# Editing a nanobody against a C_GCAxxG_C_C family protein

The starting design is a 118-residue nanobody set against a largely helical face of a C_GCAxxG_C_C family protein from Akkermansiaceae. All structures and binding outcomes here are computed, not measured.

Target: MERIEQALATFRQKPLMYNCAQTVCAAFGREDLVESMASCGGGRAPEGTCGALYGAMQVMPEKSAALLAAFVAANGASTCRELKGCNRVPCQECVRRAASILVELGA

Starting nanobody: QVQLQESGGGLVQPGGSLRLSCAASGSLDDALGVGWYRQVPGKERELVATIYSNGSTYFADSARGRFTISRGNAKNTVYLQMNNLKPEDTAVYYCWSLRYTGRYQETWGQGTQVTVSS

Computed backbone of the complex, before any changes:
Amino acid sequence: MERIEQALATFRQKPLMYNCAQTVCAAFGREDLVESMASCGGGRAPEGTCGALYGAMQVMPEKSAALLAAFVAANGASTCRELKGCNRVPCQECVRRAASILVELGA
Amino acid sequence: QVQLQESGGGLVQPGGSLRLSCAASGSLDDALGVGWYRQVPGKERELVATIYSNGSTYFADSARGRFTISRGNAKNTVYLQMNNLKPEDTAVYYCWSLRYTGRYQETWGQGTQVTVSS
Repeated sequence: MERIEQALATFRQKPLMYNCAQTVCAAFGREDLVESMASCGGGRAPEGTCGALYGAMQVMPEKSAALLAAFVAANGASTCRELKGCNRVPCQECVRRAASILVELGA
Repeated sequence: QVQLQESGGGLVQPGGSLRLSCAASGSLDDALGVGWYRQVPGKERELVATIYSNGSTYFADSARGRFTISRGNAKNTVYLQMNNLKPEDTAVYYCWSLRYTGRYQETWGQGTQVTVSS
């Protein structure tokens, strides 16, 4: 829970201005991934994957399928286009959900 | 509990194709996801492809454009069609599923070897 709250507090905030992928990686102690995630916000992650979800997948790559499946079950989609369109899931909720699933998977 | 069994692995030359099958001992209808991982000795397992509960799919970068994933008409089979195979696709391929029973519960197959070599 504390990591989820920290992620939500730092998302798009000065001074870091992290996107959703960077936020998830930083919240889980993966500062080494933060720079590489700079291009993964706003639907620019591979296949248009939600950046928060994509960042979570980099934190626990061995659990990527579980993260994807759990995220889709909770939010109805895995891509930014679908999440913002038909499902209307805001980016902050995507960050919260991805972080919550990581914690439940043992991150 | 549901058990998973892979088949269809083997030796193939670069540029060739293989179709992997995964048979479940029961229905996969309530699975949150089903899919495929692979593992090269000495490295961690990596995701290859997944079908989600809403029927959409995800592919790792290394598989995108070359692999397809599908479910059989009988609700207990998953296929991975692998085309234009490369030596770096050599790995043990594992079928995988996820259920939620109060906690996330993964099920893995035994694995099938795929070897791509000239």

Numbering runs sequentially along each chain, without an antibody scheme. The binder's Leu32 (CDR1), Tyr52, Asn54 and Tyr58 (CDR2), Trp96 and Leu98 (CDR3), and framework Tyr37 and Leu47 cover the target helix bearing Ala65, Ala66, Leu68, Ala69 and Val72. Binder Arg64 and Glu106 form salt bridges with target Glu47 and Lys63, while binder Tyr100 and Tyr104 reach target Glu104.

Each variant edits the parent, meaning the best design so far.

## Y52R/L98Q

Is predicted binding increased, decreased or unchanged by Y52R/L98Q?

Prediction: Greatly decreased, with no reliable pose. In the parent, binder Tyr52 covers target Leu68, Ala69 and Val72, and binder Leu98 meets Ala66. A charge and a polar amide probably suit these nonpolar patches poorly.

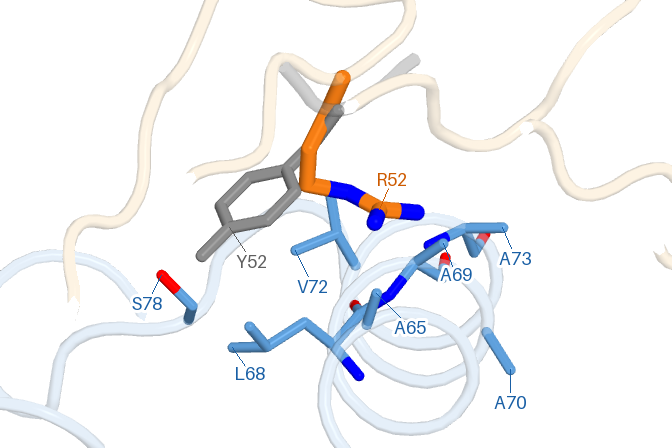
Y52R on the parent's pose near Leu68, Ala69 and Val72, with the old side chain gray, the new orange and target residues blue. These views use one predicted model apiece and draw its polar contacts as dashes; the text follows the consensus of the predictions, so the two can differ.

## F59K/Y100N/E106D

In what direction, if any, would F59K/Y100N/E106D move predicted binding?

Prediction: Sharply downward, and the placement becomes uncertain. The parent's Phe59 has no steady contact, but Tyr100 hydrogen-bonds to target Glu104 and Glu106 pairs with target Lys63. The shorter Asn and Asp may not reach those partners.

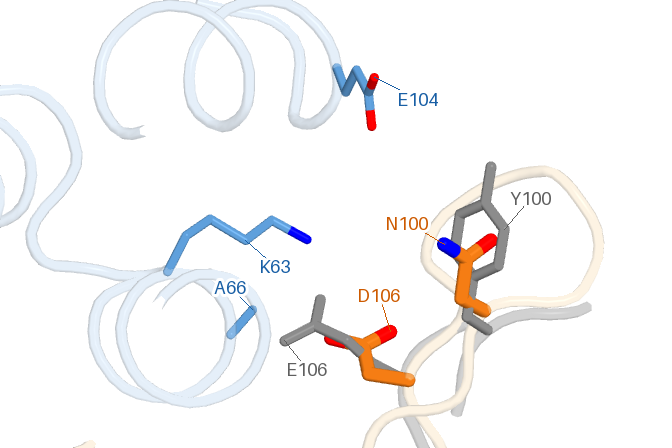
E106D and Y100N with target Lys63, Ala66 and Glu104.

## L32H/Y52L/S53R

Is L32H/Y52L/S53R expected to hold the target more firmly than the parent does?

Prediction: Yes, more firmly. Binder His32 keeps leucine's contact with target Ala69 and adds Ala73. Leu52 covers the same patch as tyrosine, while Arg53, like serine, only grazes the target. Binder Tyr58 gains contact with Glu47, and Tyr100 loses its bond to Glu104. Broader packing may explain the gain, though no edit is isolated. This variant becomes the parent.

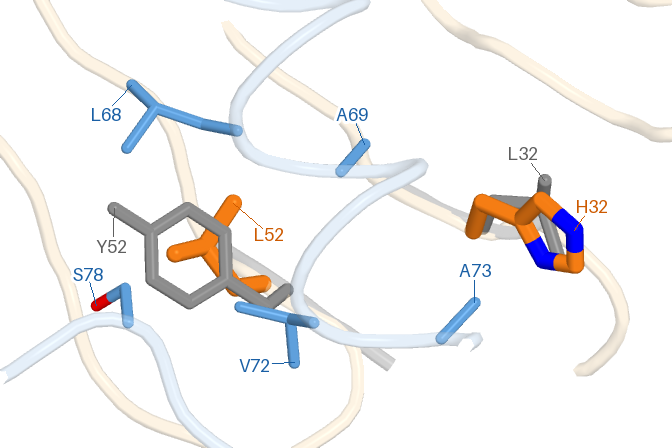
Y52L and L32H with target Leu68, Ala69, Val72 and Ala73.

## G33M/L98W/Y104R

Does the modelled binder bind better with G33M/L98W/Y104R?

Prediction: No, far worse, without a dependable pose. The parent's Gly33 skims target Ala69, Leu98 lies on Ala66 and Ala69, and Tyr104 rests on Ala70, Glu104 and Leu105. Methionine and tryptophan may crowd the helix, while arginine gives up a flat packing ring.

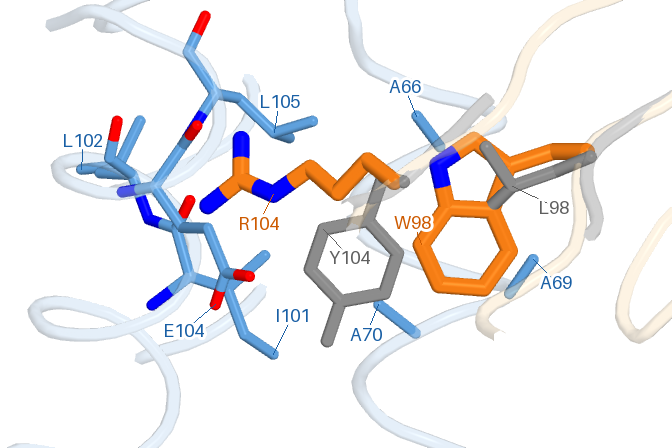
Y104R and L98W on the parent's pose near target Ala66, Ala69, Glu104 and Leu105.

## S56T/Y58F

How would you classify the predicted effect of S56T/Y58F on binding?

Prediction: A large decrease, with no trustworthy placement. The parent's Ser56 only brushes target Ser78, while Tyr58 contacts Glu47, Met57 and Leu68. The lost hydroxyl or added methyl could matter, but the contacts do not explain so large a drop.

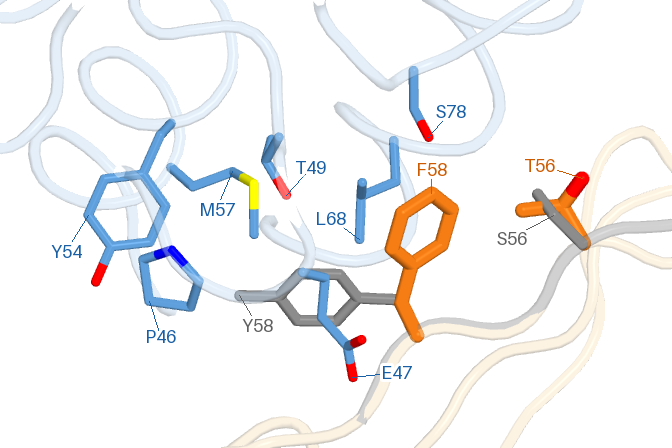
Y58F and S56T on the parent's pose near target Glu47, Met57, Leu68 and Ser78.

## F59R/E106F

Which way, if at all, does F59R/E106F shift computed binding?

Prediction: Steeply downward, leaving the pose unresolved. The parent's Phe59 scarcely meets target Glu47. Phenylalanine at 106 cannot keep glutamate's salt bridge to target Lys63, a plausible cost.

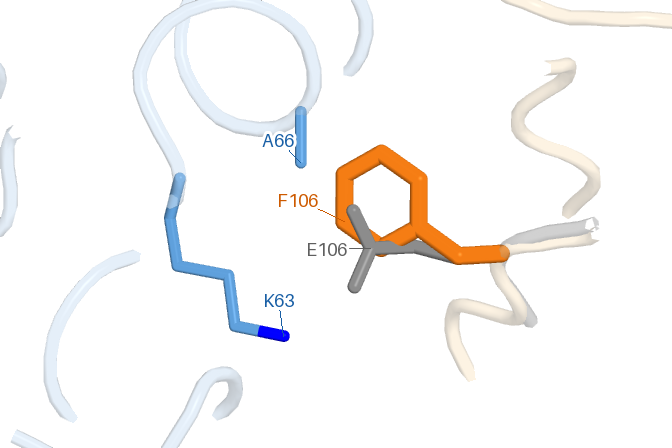
E106F on the parent's pose near target Lys63 and Ala66.

## F59L/L98P

Would you expect F59L/L98P to give a firmer hold than the parent's?

Prediction: No, much less firm, and no convincing pose emerges. Binder Phe59 is peripheral, whereas Leu98 sits against target Ala66 and Ala69. Proline may lose that packing and distort CDR3.

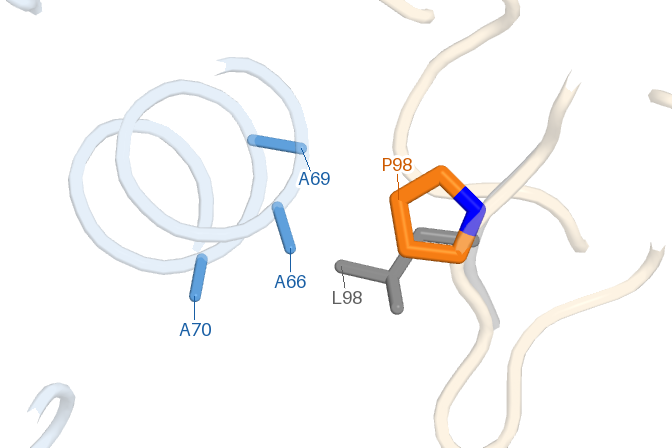
L98P on the parent's pose near target Ala66, Ala69 and Ala70.

## R53F/F59R

Is binding predicted to be better with R53F/F59R?

Prediction: No, worse. Binder Phe53 packs against target Val72 and Ala73, where arginine only grazed Val72. Arg59 loses phenylalanine's faint contact with Glu47, despite its opposite charge. The added packing does not yield a better design, and the contacts leave the reason unclear.

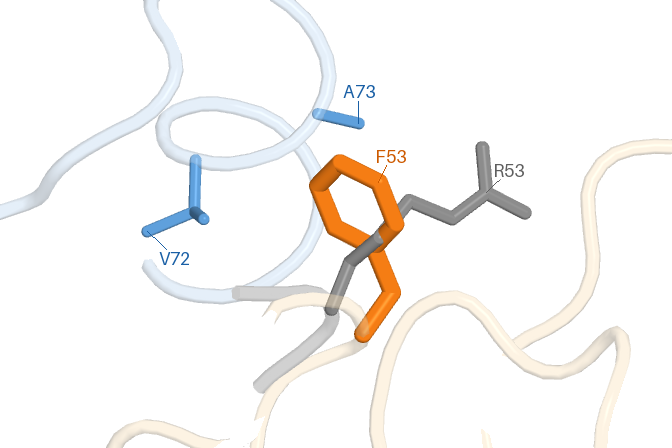
R53F with target Val72 and Ala73.

## L52F/N54M

Does L52F/N54M increase, decrease or preserve predicted binding?

Prediction: It decreases binding. Binder Phe52 covers the same residues as leucine, but Met54 loses asparagine's contact with target Val72 and its hydrogen bond to the Gly76 backbone. That loss seems to outweigh binder Leu98 reaching Ala70 and binder Glu44 escaping the like charge of target Glu62.

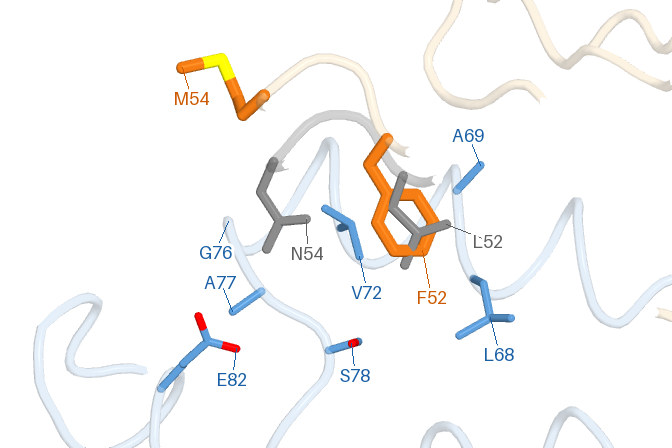
L52F and N54M with target Leu68, Ala69, Val72 and Gly76.

## G33V/R53S/Y58A

In what direction would G33V/R53S/Y58A take modelled binding?

Prediction: Far downward, with no credible pose. The parent's Gly33 and Arg53 only skim the target. Alanine at 58 removes the ring lying on target Glu47, Met57 and Leu68, a likely cost, and Val33 may crowd Ala69.

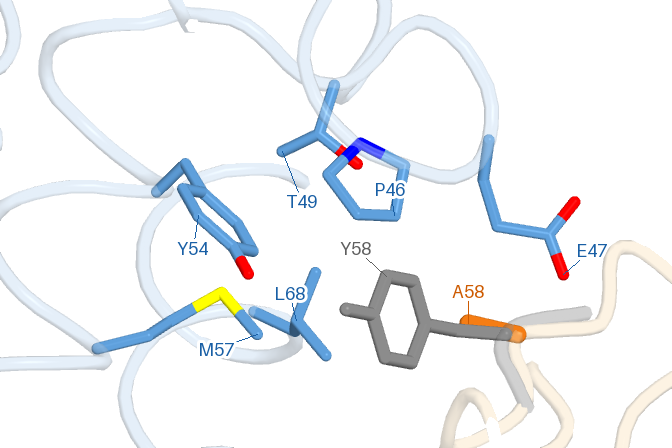
Y58A on the parent's pose near target Glu47, Met57 and Leu68.

## N54I/S56N

Is the target predicted to be bound more firmly with N54I/S56N?

Prediction: No, less firmly. Binder Ile54 still meets target Val72 but cannot make asparagine's hydrogen bond to Gly76, and Asn56 loses serine's light touch on Ser78. Packing alone appears insufficient at 54.

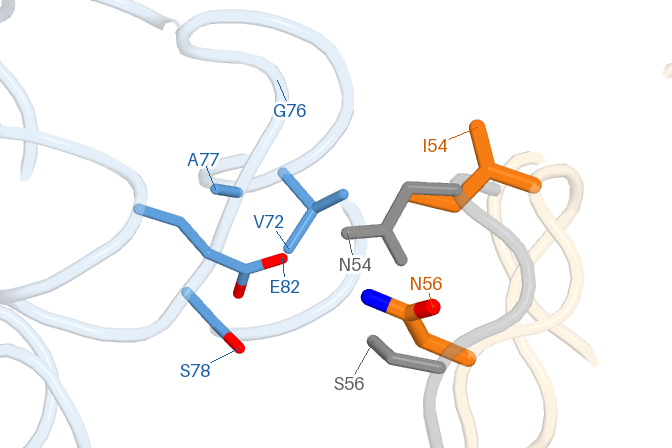
N54I and S56N with target Val72, Gly76 and Ser78.

## N54F/E106Y

Does N54F/E106Y make for better predicted binding?

Prediction: No, much worse, and the pose is unreliable. The aromatic rings replace the parent's hydrogen-bond donor to target Gly76 and its charge partner for Lys63. Either loss could contribute.

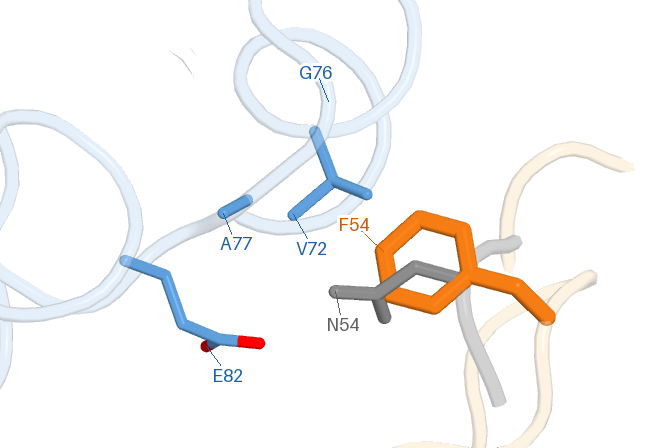
N54F on the parent's pose near target Val72 and Gly76.

## L52N/R53S

Is computed binding increased, decreased or unchanged with L52N/R53S?

Prediction: Increased. Binder Asn52 keeps leucine's contacts with target Leu68 and Val72, and trades packing on Ala69 for a hydrogen bond to its backbone. The restored Ser53 remains marginal, and binder Phe59 gains a backbone hydrogen bond to target Glu47. The new bonds plausibly account for the gain. This variant becomes the parent, retaining His32.

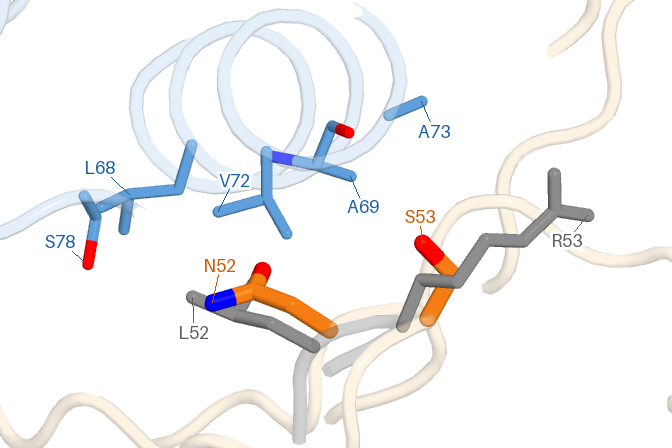
L52N and R53S with target Leu68, Ala69, Val72 and Ala73.

## S56E/F59T/L98M

Where, if anywhere, would S56E/F59T/L98M move predicted binding?

Prediction: Sharply downward, with no dependable placement. The parent's Ser56 brushes target Val72 and Ser78, Phe59 bonds to Glu47, and Leu98 meets Ala66. Threonine keeps the backbone that makes that bond, and methionine stays nonpolar, so the contacts offer no clear explanation.

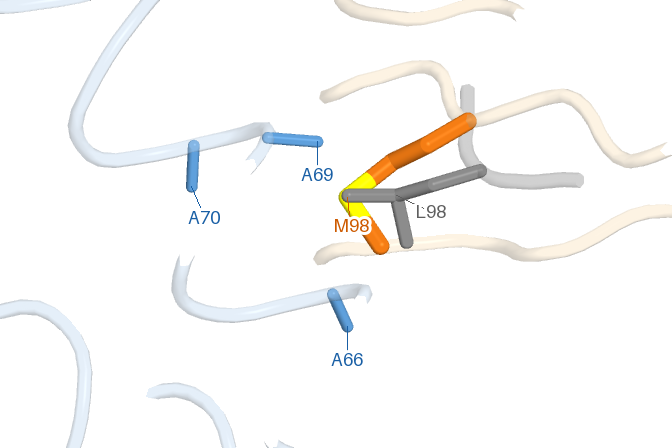
L98M with target Ala66, Ala69 and Ala70.

## N52L/S53T/N54D

Should N52L/S53T/N54D hold the modelled target more firmly than the parent does?

Prediction: No, less firmly. Binder Leu52 packs against target Ala69 instead of bonding to it, and Thr53 stays as marginal as serine. Asp54 keeps Val72 but loses the Gly76 bond and sits near the like-charged target Glu82. Lost bonds and repulsion probably both count.

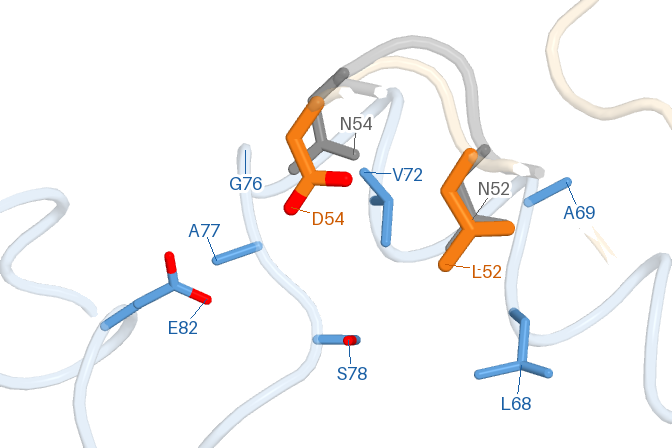
N52L and N54D with target Ala69, Val72, Gly76 and Glu82.

## H32M/W96M/E106V

Is the binder expected to bind better with H32M/W96M/E106V?

Prediction: No, far worse, with its position uncertain. The parent's His32 covers target Ala69 and Ala73, and Trp96 covers Ala65 and Ala66. Flexible methionines may replace these rings poorly, and Val106 cannot form the salt bridge to Lys63.

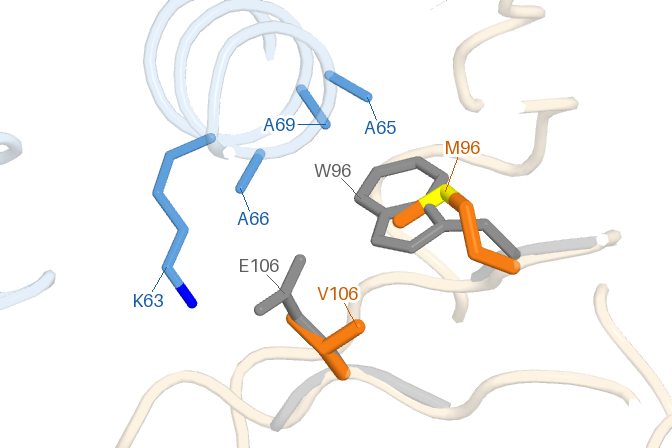
W96M and E106V on the parent's pose near target Lys63, Ala65 and Ala66.

## What the target wants

The best design is the L52N/R53S variant, which differs from the start by L32H/Y52N. Its predicted binding is far better than the start's, and its interface is modelled with moderate confidence.

Final nanobody: QVQLQESGGGLVQPGGSLRLSCAASGSLDDAHGVGWYRQVPGKERELVATINSNGSTYFADSARGRFTISRGNAKNTVYLQMNNLKPEDTAVYYCWSLRYTGRYQETWGQGTQVTVSS

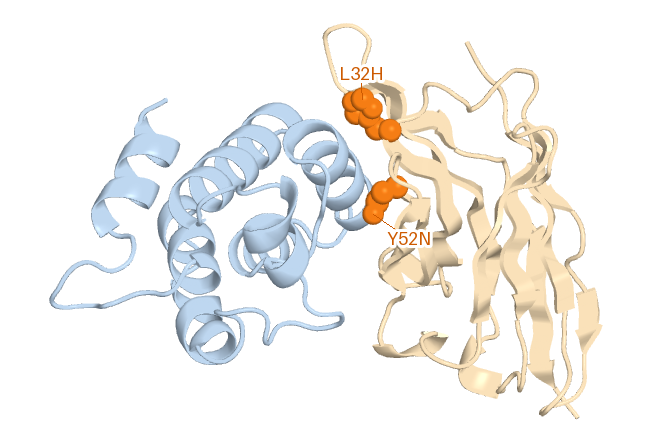
The final complex, with the target pale blue, the binder pale orange and side chains differing from the start as orange spheres.

The predictions favor close packing over the target's alanine-rich helix by binder His32, Trp96 and Leu98, flanked by the rings of Tyr58 and Tyr104. They also favor small amides at binder positions 52 and 54, which bond to the target backbone at Ala69 and Gly76, and glutamate at 106 opposite target Lys63. Framework Tyr37, Leu47 and Arg64 contribute contacts but are never varied.

The predictions argue against nonpolar or acidic residues at 54, added bulk at 33, and replacing Tyr58, Phe59, Leu98 or Glu106. Because every variant combines edits, these preferences remain inferences for any single position.